# Side-chain swaps in a minibinder against a MarR family regulator

The target was a MarR family DNA-binding transcriptional regulator from Actinomycetes.

Target sequence: MSRRVEPGRADLARTARRHSTATVLYHHAVAERLGLGPSDHKCLDLLVQHGELTGSRLAAMTGLTTGAITGVVHRLEATGFLHRRPDPTDGRRQLLRPVPDRVAEVAAVFAEDGPDLDRLTAGMTRDQVDAVLTFLSRATDELEECAVRLRARALLDGAPTQPGRAEEDAP

Starting binder: GLTKKQIEKLKDPEIKKFFKKLYKFISKYFPNFTKEDLLKYLKYFVKKFPNANVKELMKLLTKGLSQLFFGLDFFYFLKN

All structures and outcomes here were computed, and none was checked by experiment.

## F49Y + F69Y

The binder's loop residue Phe49 lay against target Ala108 and Glu112, and its Phe69, in helix 4, against target Val48. With tyrosine at both positions, the mutant ranked better and became the running best. Tyr69 kept its partner, while Tyr49 only grazed target Ala108 and Ala111. Elsewhere, binder Leu72 reached target Pro115 and binder Tyr76 lost its hydrogen bond to target Asp130. These mixed changes left the gain unexplained.

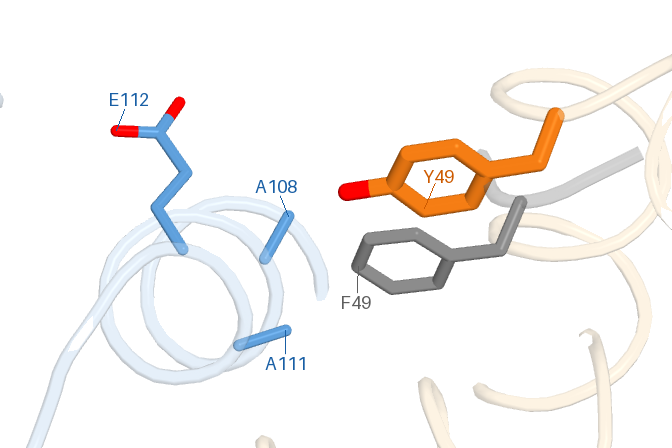
F49Y beside target Ala108, Ala111 and Glu112, with the old side chain gray, the new orange and the target's residues blue. These views use one predicted model apiece and draw its polar contacts as dashes; the text goes by what most predictions agree on, which may be fewer bonds.

## G64L + D73E

Binder Gly64, in helix 4, skimmed target Ala107, Phe110 and Ala111, while Asp73, in the following loop, hydrogen-bonded backbone to backbone with target Pro115. The calculation strongly disfavored this pair and could not place the binder reliably. Leucine may have been too bulky for so close an approach.

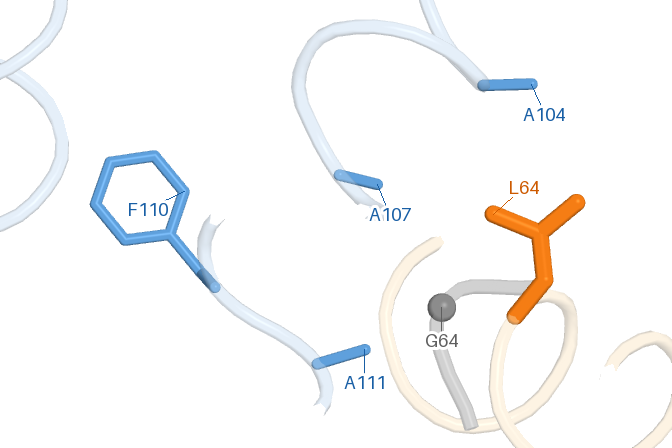
G64L with target Ala107, Phe110 and Ala111.

## K40M + K48F

In binder helix 3, Lys40 touched target Pro100 and Lys48 touched target Ala108. Making both hydrophobic gave a mutant that ranked far worse. Each new residue kept the same partner, so the contacts explained little; perhaps the positive charges had complemented this acidic stretch of the target.

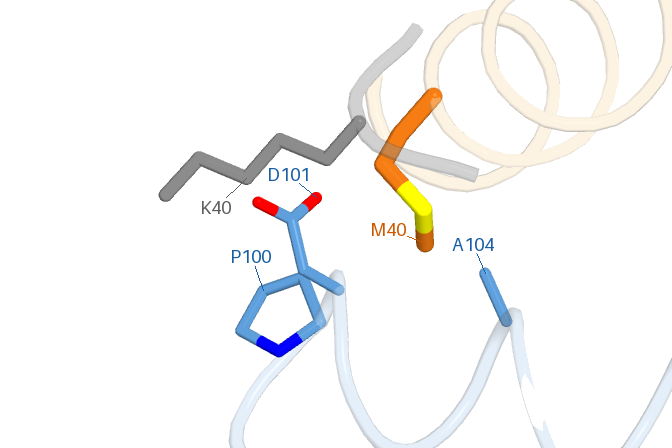
K40M near target Pro100, Asp101 and Ala104.

## Q67K + G71I

Gln67, in binder helix 4, rested on target Phe110 and Pro115, whereas the binder's loop Gly71 had no consistent partner. This mutant was predicted to bind far worse. No dependable complex emerged, possibly because lysine put charge against a nonpolar surface or isoleucine strained a turn suited to glycine.

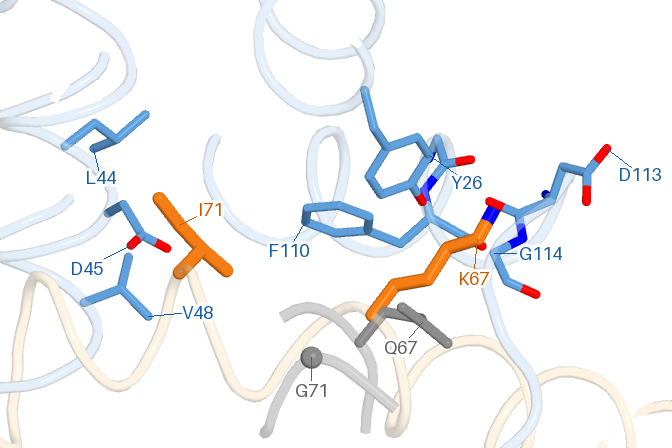
Q67K + G71I overlaid on the earlier pose, with target Tyr26, Val48 and Phe110.

## Y41E + K63R

Binder Tyr41, in helix 3, covered target Pro100, Val103 and Ala104, and binder Lys63, in helix 4, met target Ala111 and Asp113. The pair ranked far worse. Glu41 retained only Ala104, and Arg63 made just glancing contacts. Trading a broad ring for a carboxylate on a nonpolar patch was a likely cost.

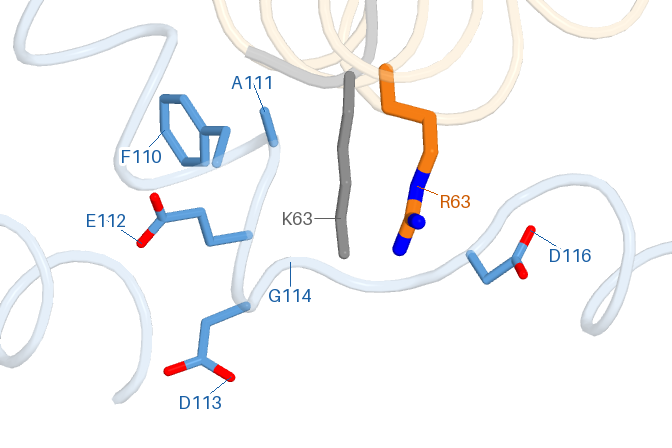
K63R among target Phe110, Ala111, Gly114 and Asp116.

## Y44R + G71K

From binder helix 3, Tyr44 leaned on target Ala104 and Glu105; binder Gly71 had no lasting contact. These swaps were heavily disfavored by the calculation. The binding geometry became uncertain, and either the missing ring or a stiffer loop could have been responsible.

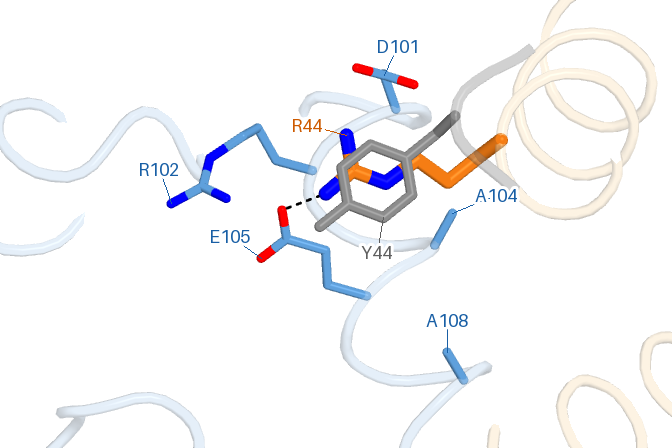
Y44R beside target Ala104, Glu105 and Ala108.

## Y41D + Y49T

Binder Tyr41 spanned the target's Pro100, Val103 and Ala104, while binder Tyr49 only brushed target Ala108 and Ala111. Predicted binding was far worse without the two rings, and no arrangement was convincing. As with glutamate, an acid at position 41 probably suited the patch poorly, although Thr49 may have contributed.

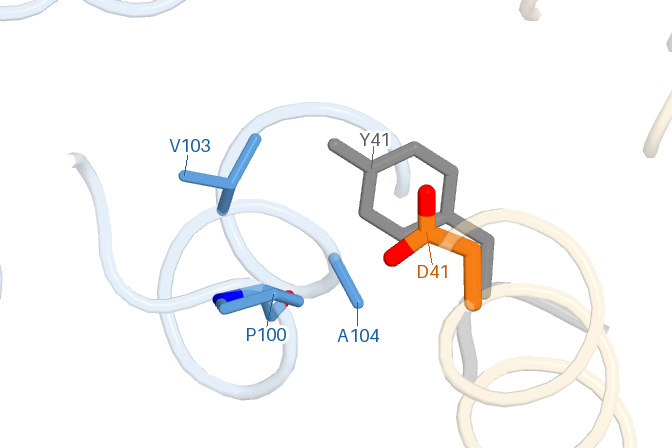
Y41D superimposed on the earlier pose, with target Pro100, Val103 and Ala104.

## K63R + Q67F

Along binder helix 4, Lys63 contacted target Ala111 and Asp113, and Gln67 contacted target Phe110 and Pro115. The mutant ranked about level with the running best and was not kept. Arg63 hydrogen-bonded to the target backbone at Ala111 and Gly114, and Phe67 covered glutamine's former partners plus Gly114. Binder Leu72 lost target Pro115, perhaps offsetting any gain. Tolerance of arginine here pointed to Glu41 as the liability in Y41E + K63R.

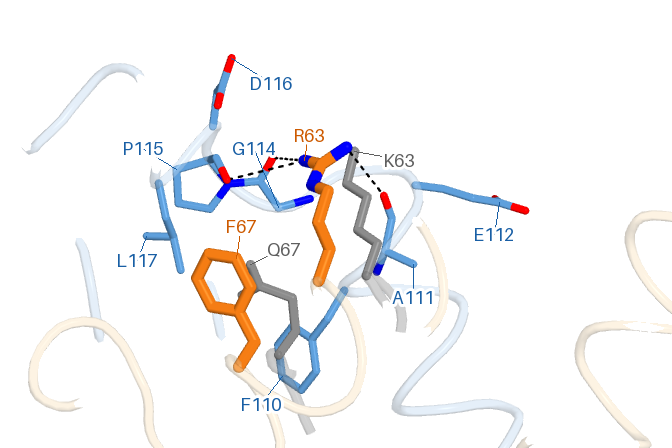
K63R + Q67F with target Phe110, Ala111, Gly114 and Pro115.

## K35E + Y41V

Both swaps fell in binder helix 3, where Lys35 had no regular partner and Tyr41 sat over target Pro100, Val103 and Ala104. The result ranked worse. Glu35 stayed out of contact and Val41 reached only Ala104, suggesting that this patch called for size as well as hydrophobicity.

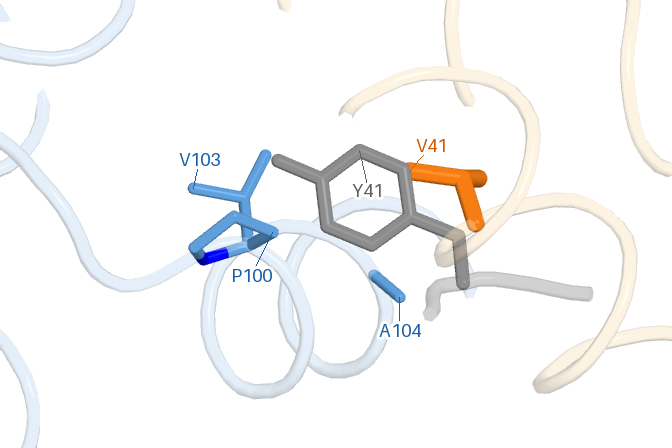
Y41V facing target Pro100, Val103 and Ala104.

## F30A + K63Y

The binder's loop Phe30 lay on target Gln49, and its Lys63 on target Ala111 and Asp113. Predicted binding was essentially unchanged, so the running best stood. The binder shifted: Ala30 made only faint contact, while Tyr63 met target Leu117 and hydrogen-bonded to Asp118. Losses elsewhere, including binder Asn32's hydrogen bond to target His50, may have cancelled these gains.

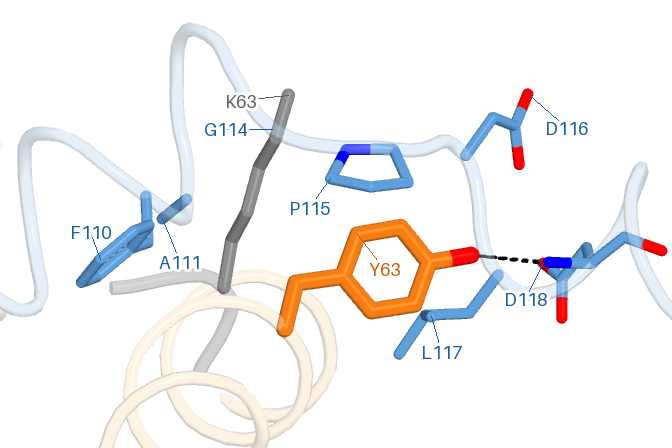
K63Y near target Ala111, Leu117 and Asp118.

## Y49F + K63F

Binder Tyr49, lightly touching target Ala108 and Ala111, reverted to phenylalanine, and binder Lys63, against target Ala111 and Asp113, became phenylalanine too. The calculation strongly disfavored the mutant and gave no trustworthy placement. Since the starting design had accommodated Phe49, suspicion fell on Phe63, which lacked the polar tip shared by lysine, arginine and tyrosine.

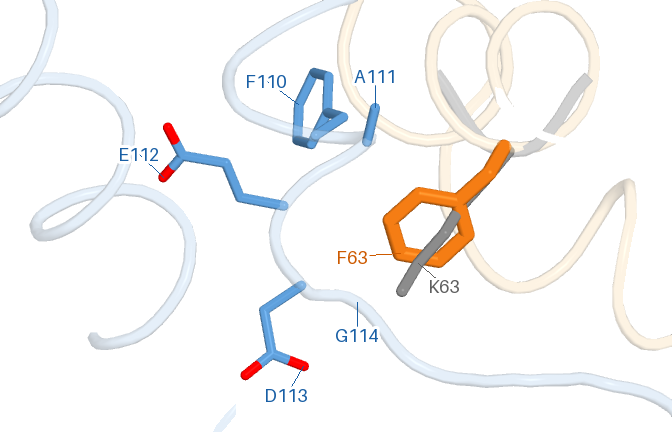
K63F laid onto the earlier pose, beside target Ala111, Asp113 and Gly114.

## L72Y + Y76K

The binder's loop Leu72 touched target Pro115 and Leu117, while its Tyr76, in helix 5, had no stable partner. This mutant ranked far better and became the running best. Tyr72 kept both contacts and extended to target Leu120. Lys76 lay against target Asp118 and hydrogen-bonded to it through its own backbone. Binder Gln67 also gained hydrogen bonds to target Tyr26 and the Phe110 backbone. The larger ring probably covered the hydrophobic surface more fully, and lysine may have suited its acidic neighbor, but neither swap was tested alone.

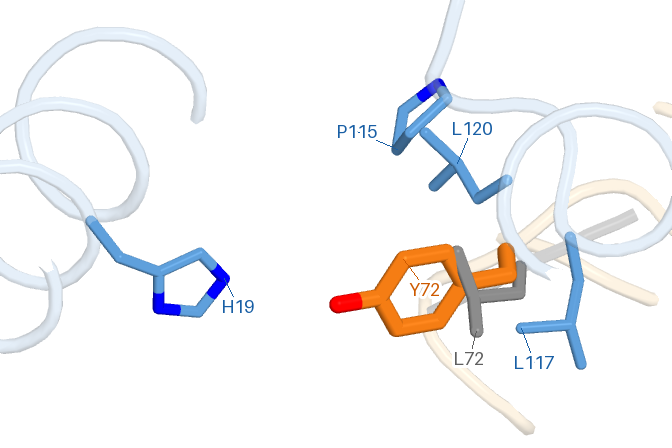
L72Y among target His19, Pro115, Leu117 and Leu120.

## N32K + Y44F

Asn32, in a binder loop, hydrogen-bonded to the backbone of target His50, and binder Tyr44 rested on target Ala104 and Glu105. The mutant was predicted to bind worse than the new running best. Phe44 preserved its contacts, but Lys32 merely grazed His50, and binder Tyr41 lost target Pro100. The missing hydrogen bond was a plausible cause.

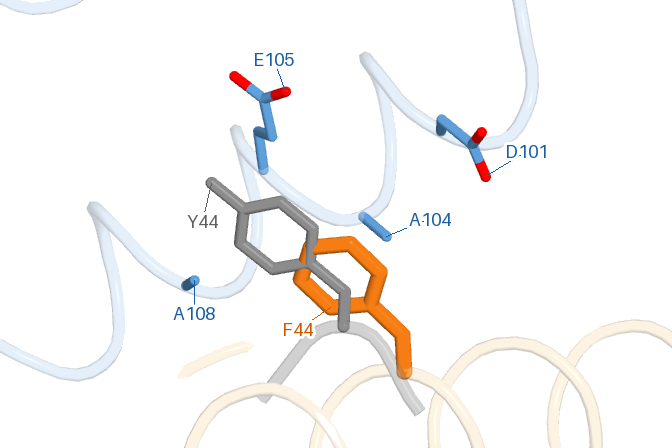
Y44F with target Asp101, Ala104 and Glu105.

## L60Y + Y69D

In binder helix 4, Leu60 just reached target Ala111 and Tyr69 sat against target Val48. These swaps ranked far worse, with no reliable docking arrangement. Aspartate would be costly to strip of water beside a valine, though crowding by Tyr60 was also possible.

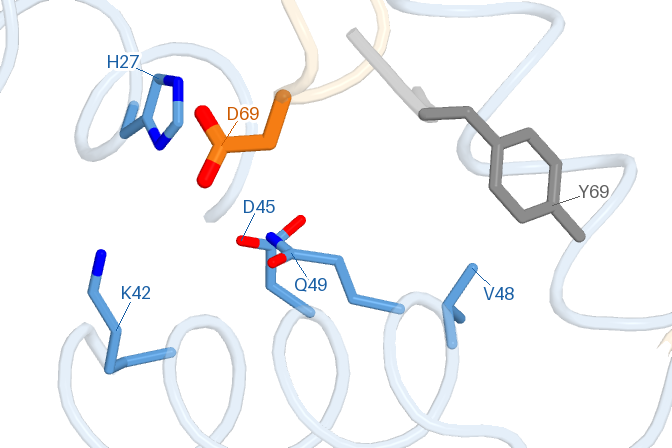
Y69D overlaid on the earlier pose, near target Asp45, Val48 and Gln49.

## F45I + Q67G

Phe45, in binder helix 3, covered target Ala107, Ala108 and Ala111, while binder Gln67 hydrogen-bonded to target Tyr26 and the Phe110 backbone. The calculation disfavored the pair. Ile45 made no sustained contact, and Gly67 scarcely reached Phe110. Both the lost ring and the lost hydrogen bonds probably mattered; a new salt bridge from binder Lys40 to target Asp101 did not compensate.

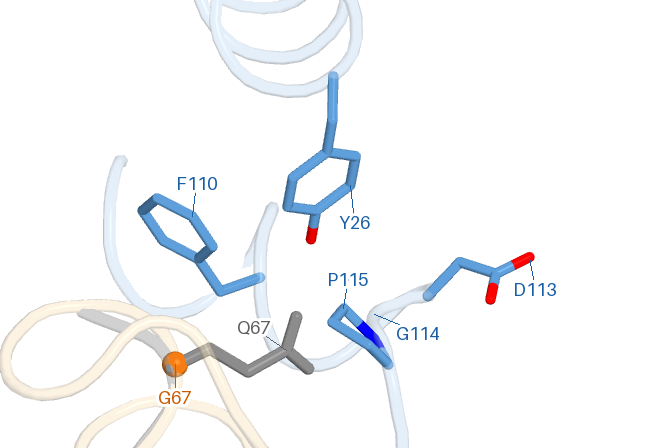
Q67G beside target Tyr26, Phe110 and Gly114.

## F30Q + F77E

Binder Phe30 leaned on target Gln49, and Phe77, in binder helix 5, brushed target Asp118. The mutant ranked worse, even though Gln30 kept its contact and added a hydrogen bond to the Gln49 backbone. Glu77 found no partner, and repulsion from Asp118 may have counted against it.

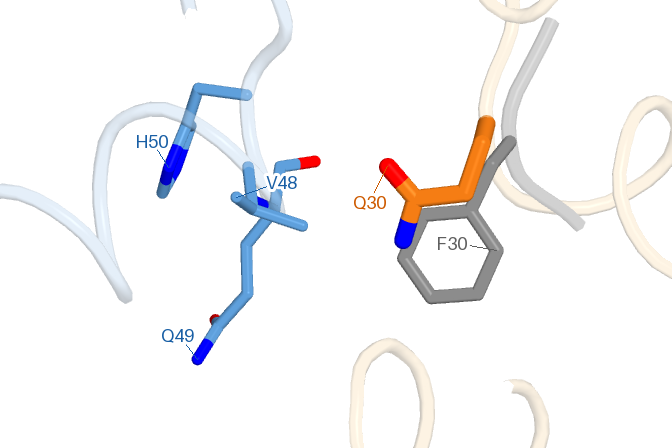
F30Q with target Val48, Gln49 and His50.

## The final design: F49Y + F69Y + L72Y + Y76K

The best design overall carried these four swaps and ranked far better than the start, with a confidently modelled interface.

Final binder: GLTKKQIEKLKDPEIKKFFKKLYKFISKYFPNFTKEDLLKYLKYFVKKYPNANVKELMKLLTKGLSQLYFGYDFFKFLKN

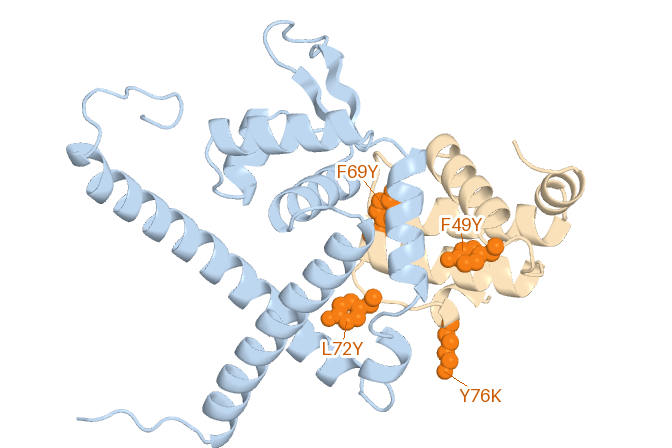
The final complex, with the target pale blue, the binder pale orange and side chains changed from the start as orange spheres.

## What this target wants from a binder

The predictions favored aromatic rings at binder positions 41, 44 and 45, over the target's alanine-rich helix from Pro100 to Ala111, flanked by binder lysines at 40 and 48. Binder Leu68 and Tyr69 supplied hydrophobic cover for target Val48, and binder Asn32 and Gln67 supplied hydrogen bonds. Along target Pro115 to Leu120, the preferred combination was binder Tyr72 and Lys76, alongside backbone pairing by Asp73. Binder position 63 accepted long side chains with polar ends.

Because swaps came in pairs, the warnings remained inferences. On the binder, the calculations argued against small or acidic residues at 41, acids at 69 and 77, phenylalanine at 63, and large replacements for Gly64 and Gly71.